# Reading a nanobody interface on an MPN domain-containing protein

A tyrosine sits on a helix of our target, an MPN domain-containing protein, in a site it shares with glutamates, a lysine and loop phenylalanines. The binder is a 115-residue nanobody, numbered sequentially rather than by an antibody scheme. All structures here are modeled, and every verdict on binding is a prediction drawn from them, not a measurement.

Target sequence: MIVLDNDVQKIIVQHAVDTYPDECCGFLYGNEDSNGRRIISLARVVKNAKDGDKGRRFEISPQDYIAAEKYAEEQQLELLGVYHSHPDHPAIPSEHDRAAAQPFFSYLIISVNNKEPGAIRSWRLNDDGQFDEENNHLITM

Starting nanobody: EVQLVESGGGLVQAGESLRLSCAASGSIFNIRSMGWYRQPPGKQREGVAAIYRLGFTEYAESVKGRFAISKANAKNTVYLQMNSLRPEDTAVYYCKVRQGIRDYWGQGTQVTVSS

In silico complex, binder last:
């Protein structure tokens, strides 16, 4: 289960809308309790996906991952996941997303349809290397 | 609680090699990174090498190309292979493990490189 603070939700939504029609991405930070519940208290955008692509790339470079882990240490948080947007597509992971995924990350996907934010869904790899939807409790106002 | 036991230090001549080991035990559940730091005589502790969950590594410029970090996940053990040692590599070497948001440190092992 994943829970996003309201400020995190606003950051992710704004980033996805501002980046439309390109794919946006970033890192999710927070704490995980002993029951595997993840509380995301901070999101950090990752700027400038590779040029020339249609936003179908979500690969974590070694440099980006190391920087994200160092940032988590500085903030006294855990790096728990990544988010990205699906412009004009559902919040369901692609085969490319699955092939690039890591079992220890939550993968939060926000759809954006014609500049308007859509569903926010979260996914984790199971033991068979397939995505299962992770229950999410979005904090609403 | 995590305990770290370092081994492999000692006295060697310049140009020789050493391999350090650090075994983590206790309440192991979520190791985020493992690494090596060193404290030369009269200086502050400095980072040497780190290895992260994805297997990516990072090195201080002074050791790049000479030192190699690796891990054995099944043993919760990190290694530092130190080749082409120089007198400037003389230091107490410390293992560090980050689990969750906490850092754990070993007791240190002395490495002395004579000319």
């Amino acid at each position: 289960m994943i829970v996003l603070d309201n400020d995190v939700q606003k950051i992710i939504v704004q980033h996805a809308v501002d980046t439309y029609p390109d794919e946006c991405c970033g890192f999710l930070y927070g704490n995980e309790d002993s029951n595997g519940r993840r509380i995301i208290s901070l999101a950090r955008v990752v700027k400038n996906a590779k040029d020339g692509d249609k936003g179908r790339r979500f690969e974590i470079s070694p440099q980006d991952y190391i920087a994200a882990e160092k940032y988590a240490e500085e903030q006294q948080l855990e790096l728990l996941g990544v988010y990205h947007s699906h412009p004009d597509h559902p919040a369901i992971p692609s085969e490319h997303d699955r092939a690039a995924a890591q079992p220890f990350f939550s993968y939060l996907i926000i759809s954006v349809n014609n500049k308007e934010p859509g569903a926010i869904r979260s996914w984790r790899l199971n033991d068979d290397g397939q995505f299962d939807e992770e229950n999410n409790h979005l904090i609403t106002m | 609680e995590v305990q770290l036991v370092e081994s492999g230090g000692g006295l060697v001549q310049a140009g020789e090699s050493l391999r350090l080991s650090c075994a983590a035990s206790g309440s192991i559940f979520n190791i985020r990174s493992m690494g090596w730091y060193r404290q030369p005589p009269g200086k502050q502790r400095e980072g040497v090498a780190a290895i992260y969950r994805l297997g990516f590594t990072e090195y201080a410029e002074s050791v790049k190309g000479r030192f190699a970090i690796s891990k054995a996940n099944a043993k919760n053990t990190v290694y530092l292979q130190m080749n082409s040692l120089r007198p400037e590599d003389t230091a107490v070497y410390y293992c560090k493990v980050r689990q969750g948001i906490r850092d754990y440190w070993g007791q240190g092992t002395q490495v002395t490189v004579s000319s």

Each mutant is built on and compared with the current lead, initially the starting nanobody.

## Ser33Arg

The binder's Ser33, in CDR1, only grazes the target's Glu73. What happens with arginine here?

Prediction: The mutant ranks worse and is set aside. It cannot be placed reliably on the target. Arginine's charge suits glutamate, so its bulk may be the problem.

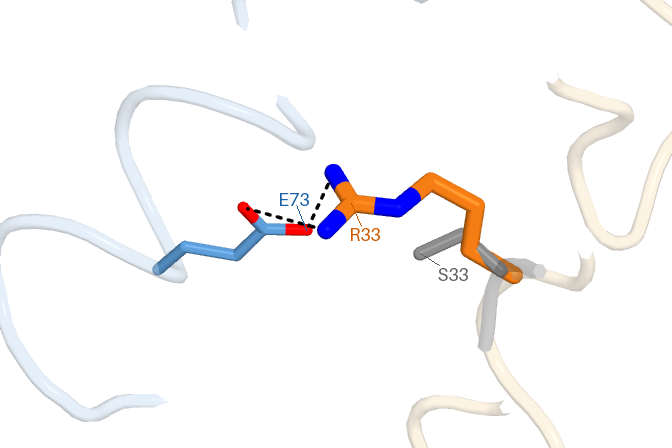
Ser33Arg near the target's Glu73, with the old side chain gray, the new one orange and target residues blue. Dashes in these pictures mark polar contacts in a single prediction; the text counts only contacts that most of the models share.

## Arg53Lys

In CDR2, Arg53 rests against the target's Phe104. How does lysine compare?

Prediction: The mutation is predicted to be neutral, and Arg53 stays. Lysine only brushes Phe104. The binder also loses salt bridges from Arg32 to Glu78 and Arg98 to Glu73, and Glu58's contact with Ile66. These losses do not explain the unchanged rank.

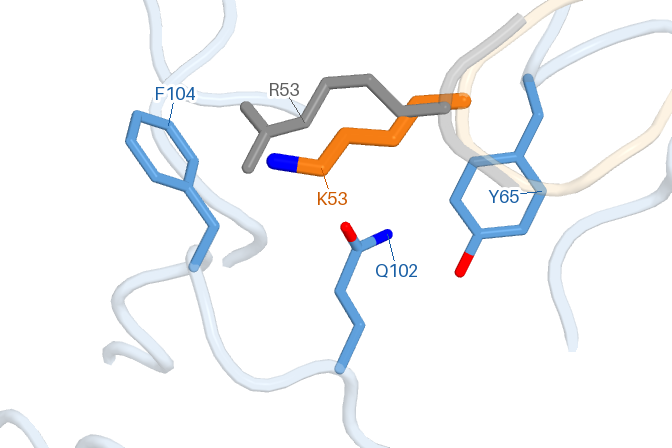
Arg53Lys with the target's Tyr65, Gln102 and Phe104.

## Glu58Asp

Glu58 of CDR2 touches the target's Ile66 and forms a salt bridge with its Lys70. What does a shorter acid do?

Prediction: This mutant is superior by the score and becomes the current lead. Aspartate keeps both interactions, while binder Tyr52 loses contact with Tyr65 and Arg98 loses its salt bridge to Glu73. A less flexible acid may pair with lysine more cheaply, though the contacts show no gain.

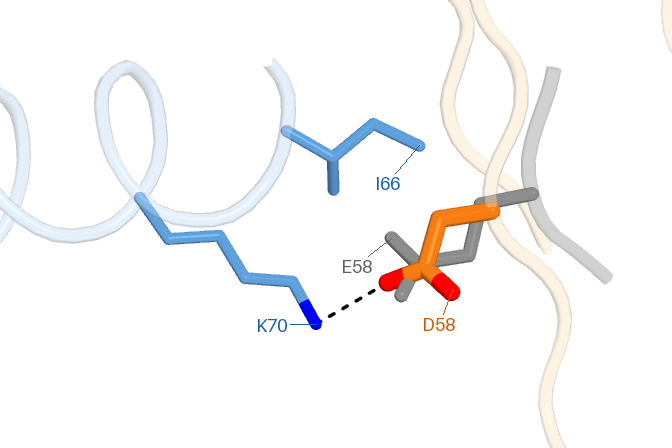
Glu58Asp with the target's Ile66 and Lys70.

## Lys96Tyr

In the current lead, Lys96 of CDR3 forms a salt bridge with the target's Glu73. How does tyrosine fare?

Prediction: It is computed to be strongly unfavorable and is dropped. No dependable binding arrangement emerges. Tyrosine removes the positive charge and adds a bulky ring, and both may contribute.

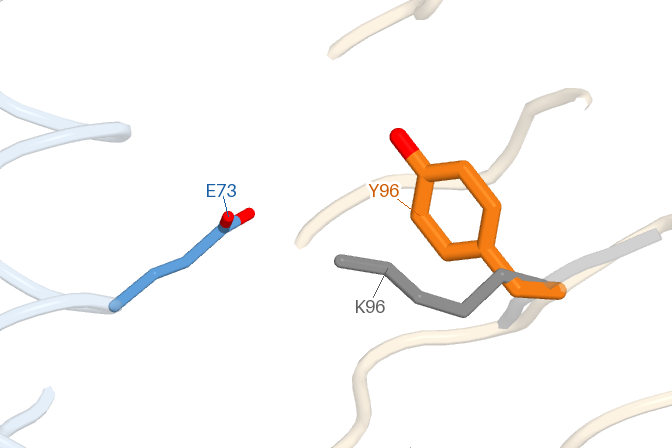
Lys96Tyr overlaid on the earlier design's pose, with the target's Glu73.

## Ser33Asn

The binder's Ser33 now makes a hydrogen bond to the target's Glu73. What follows from substituting asparagine?

Prediction: The mutant ranks about the same, so serine remains. Asparagine makes the hydrogen bond too, suggesting that this position accommodates compact polar groups more readily than a long arginine.

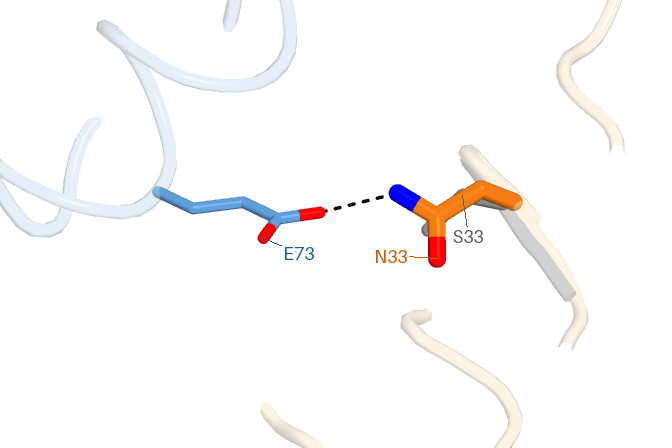
Ser33Asn with the target's Glu73.

## Arg98Asn

Arg98 of CDR3 lies against the target's Glu73. What is the effect of asparagine here?

Prediction: The mutant ranks far worse and is discarded. Its position on the target is uncertain. Even without a salt bridge, arginine probably supplies reach and positive charge that suit this acidic end of the helix.

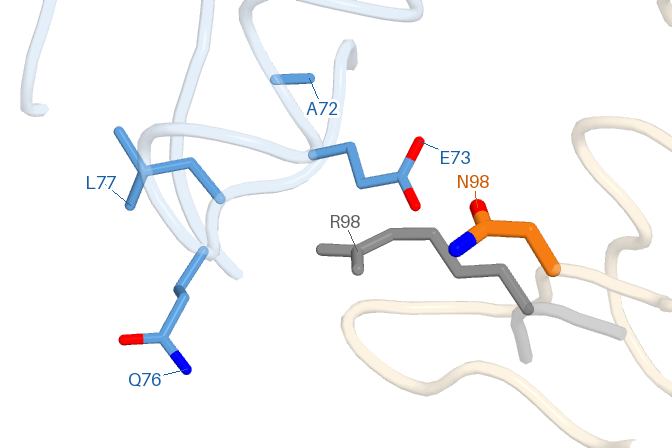
Arg98Asn with the target's Ala72, Glu73, Gln76 and Leu77.

## Phe56Lys

Phe56 of CDR2 covers the target's Pro62, Tyr65 and Ile66. How does lysine do in its place?

Prediction: The mutation is predicted to be highly deleterious, and Phe56 stays. The model finds no convincing placement, plausibly because a charged group is costly to bury against this nonpolar stretch of helix.

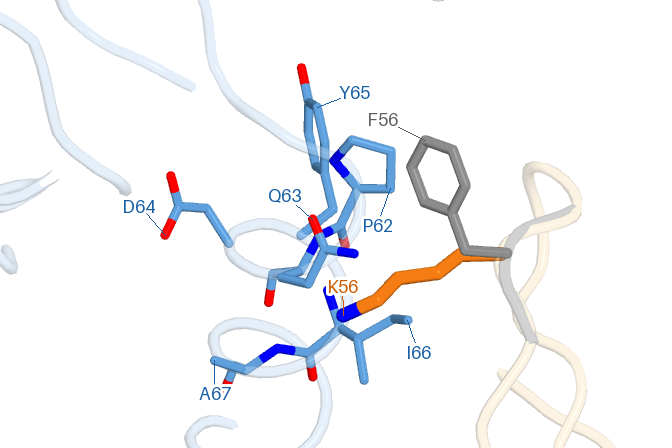
Phe56Lys overlaid on the earlier design's pose, with target residues Pro62 through Ala67.

## Tyr52Lys

Tyr52 of CDR2 leans on the target's Ile66 and Glu69. What happens when it becomes lysine?

Prediction: The mutant is far inferior by the score and is not kept. Its docking is unreliable. Lysine could in principle pair with Glu69, but it likely cannot replace the broad ring against Ile66.

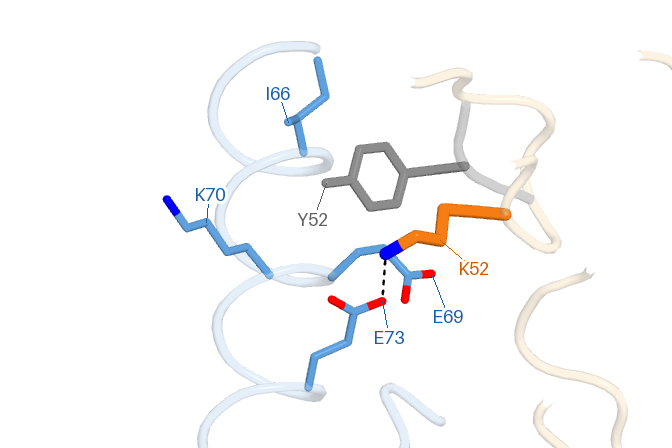
Tyr52Lys with the target's Ile66, Glu69, Lys70 and Glu73.

## Arg32His

Arg32 of CDR1 lies along the target's Glu78 and forms a salt bridge with it. What does histidine change?

Prediction: The mutant ranks far better and takes over as the current lead. His32 hydrogen bonds to Glu78 and nestles against both it and Phe104. The binder's Asn30 also reaches Phe104, while its Asp103 comes near the like-charged Glu73. A compact polar ring seems to suit a spot with both acidic and aromatic neighbors.

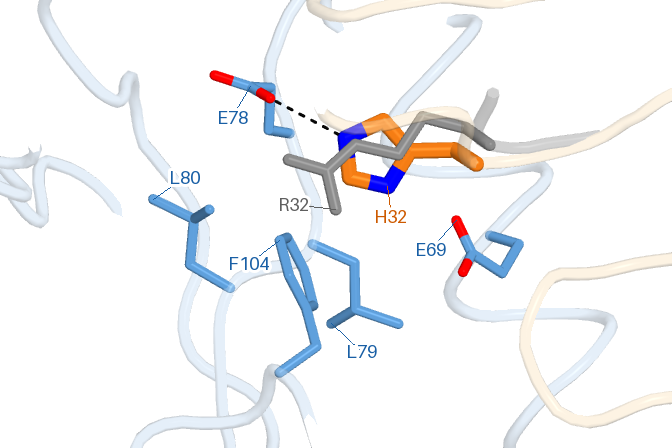
Arg32His with the target's Glu69, Glu78, Leu79, Leu80 and Phe104.

## Leu54Arg

Leu54 of CDR2 contacts the target's Tyr65, Gln102 and Phe105, and its backbone hydrogen bonds to Tyr65. How does arginine compare?

Prediction: It is computed to be unfavorable, so leucine stays. Arg54 touches the target's Gln102 and Pro103 but loses Tyr65 and Phe105. The long, charged chain apparently fits poorly among the aromatic rings.

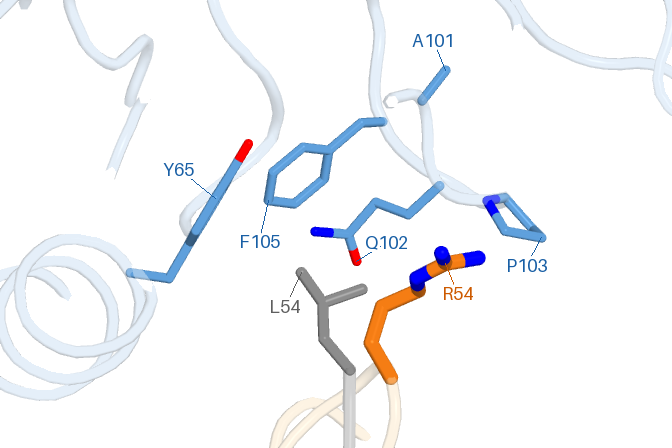
Leu54Arg with the target's Tyr65, Ala101, Gln102, Pro103 and Phe105.

## Arg53Met

The binder's Arg53 still meets the target's Phe104, and its backbone now hydrogen bonds to Tyr65. What does methionine do here?

Prediction: The mutation is predicted to be beneficial, giving a new lead. Met53 keeps both interactions, and binder His32 now touches and hydrogen bonds to Glu69. Since lysine made no difference, an uncharged chain beside Phe104 may be what helps.

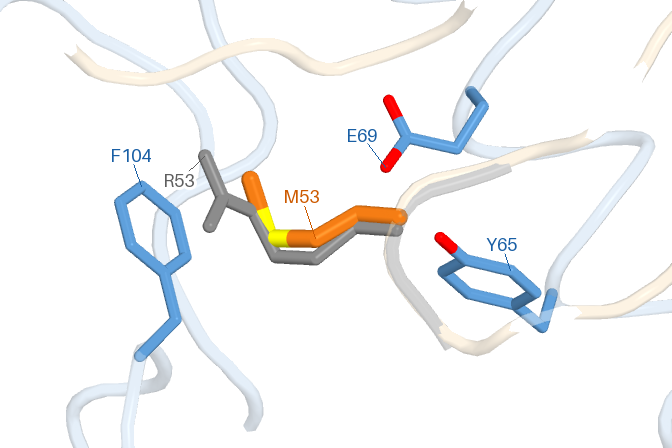
Arg53Met with the target's Tyr65, Glu69 and Phe104.

## His32Phe

The binder's His32 hydrogen bonds to the target's Glu69 and Glu78 and touches both, along with Leu79 and Phe104. How does phenylalanine fare?

Prediction: The mutant is far inferior by the score, and His32 remains. Phe32 touches only Glu78 and Phe104, without hydrogen bonds. Binder Asn30 loses its bond to Glu78, and Tyr52 and Met53 lose their links to Tyr65, although Arg98 gains a hydrogen bond to the backbone of target Ala72. Histidine's ring nitrogens probably matter as well as its shape.

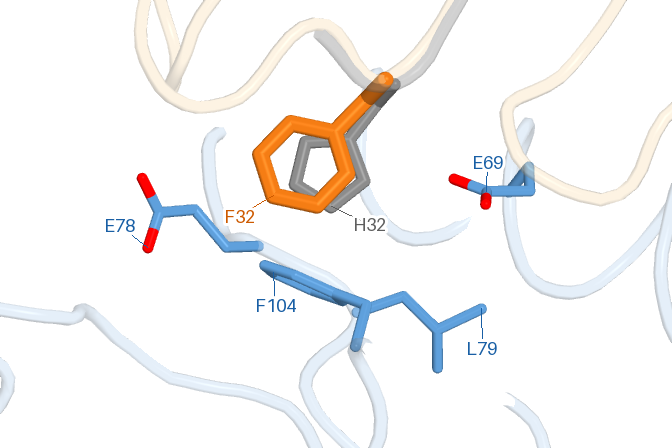
His32Phe with the target's Glu69, Glu78, Leu79 and Phe104.

## Lys96Val

The binder's Lys96 retains its salt bridge to the target's Glu73. What happens with valine?

Prediction: The mutant ranks worse and is set aside. Val96 makes no lasting contact with the target, and binder Asn30 loses a hydrogen bond to target Glu32. Valine adds no bulk, which points to the lost charge or reach.

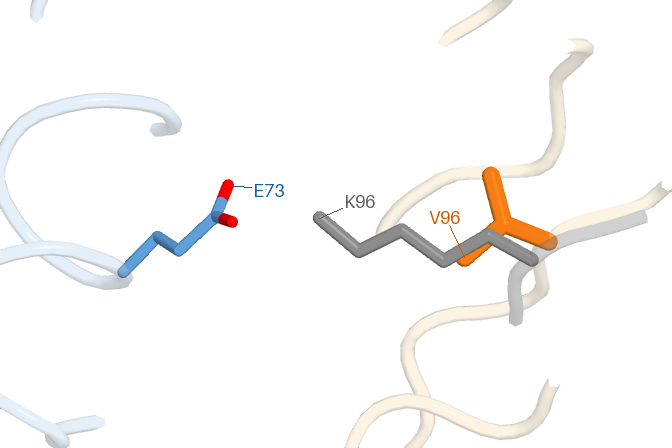
Lys96Val with the target's Glu73.

## Lys96Leu

How does leucine do in place of the binder's Lys96, the partner of target Glu73?

Prediction: The mutation is predicted to be deleterious, so lysine stays. Leu96 has no consistent target contact, and Asn30 again loses Glu32. Tyrosine, valine and leucine all lack the positive charge, making the salt bridge the likeliest common cause.

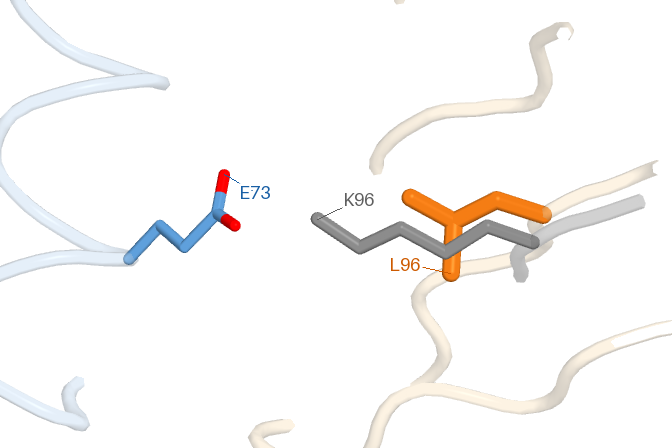
Lys96Leu with the target's Glu73.

## Phe56Pro

The binder's Phe56 still spans the target's Pro62, Tyr65 and Ile66. What is the effect of proline?

Prediction: The mutant is level by the score, and the lead is unchanged. Pro56 keeps Tyr65 and Ile66 but no longer reaches Pro62. Set beside the lysine result, this suggests that nonpolar character matters more than an aromatic ring.

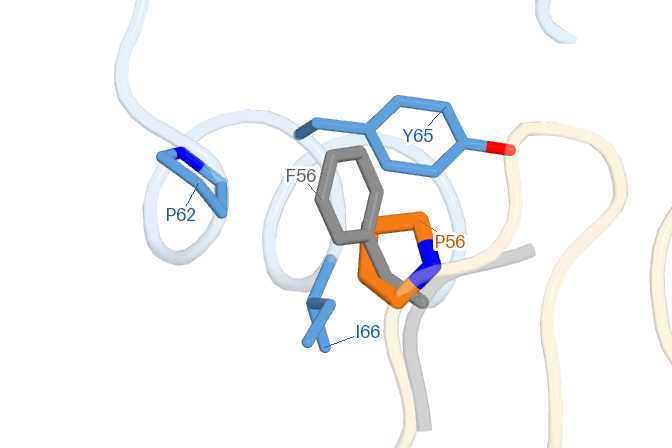
Phe56Pro with the target's Pro62, Tyr65 and Ile66.

## Thr57Val

Thr57 of CDR2 makes only glancing contact with the target's Ile66. What does valine change?

Prediction: The mutation is predicted to be neutral and is not carried forward. Valine, similar in shape, is just as peripheral, so the hydroxyl probably matters little.

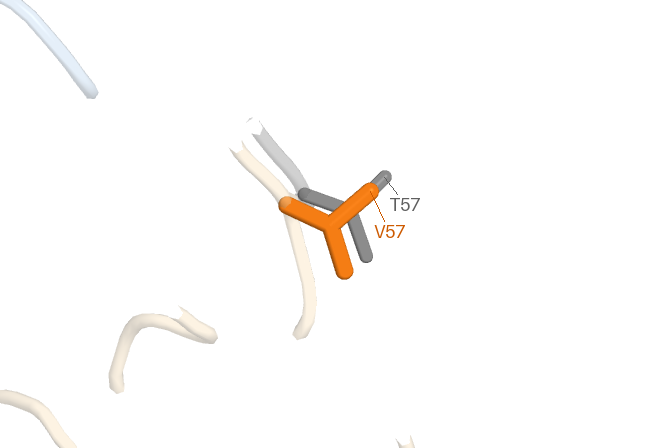
Thr57Val, with no target residue close enough to draw.

## What this target wants

The best design is Arg32His/Arg53Met/Glu58Asp. It ranks far better than the start, and its interface is modeled with confidence.

Final nanobody: EVQLVESGGGLVQAGESLRLSCAASGSIFNIHSMGWYRQPPGKQREGVAAIYMLGFTDYAESVKGRFAISKANAKNTVYLQMNSLRPEDTAVYYCKVRQGIRDYWGQGTQVTVSS

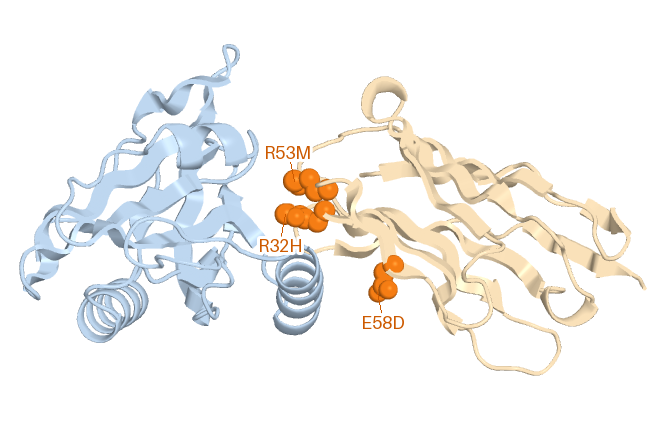
The final complex, with the target pale blue, the binder pale orange and the changed side chains as orange spheres.

The predictions favor a CDR2 that covers the target's Tyr65, Ile66 and loop phenylalanines with uncharged side chains: tyrosine at binder position 52, methionine at 53, leucine at 54 and a nonpolar residue at 56. At the edge of this patch, they prefer aspartate at 58 opposite Lys70.

The target's glutamates call for polar partners. Histidine at binder position 32, the largest predicted gain, links Glu69 and Glu78 while touching Phe104. Glu73 is best served by Lys96 and Arg98, with a compact polar residue at 33. The binder's Asn30 and Ile101 also make contacts but were never varied, nor was its Asp103, which sits close to the like-charged Glu73.

The predictions argue against lysine at 52 or 56, arginine at 33 or 54, a nonpolar ring at 32, and giving up the long, positive side chains at 96 and 98.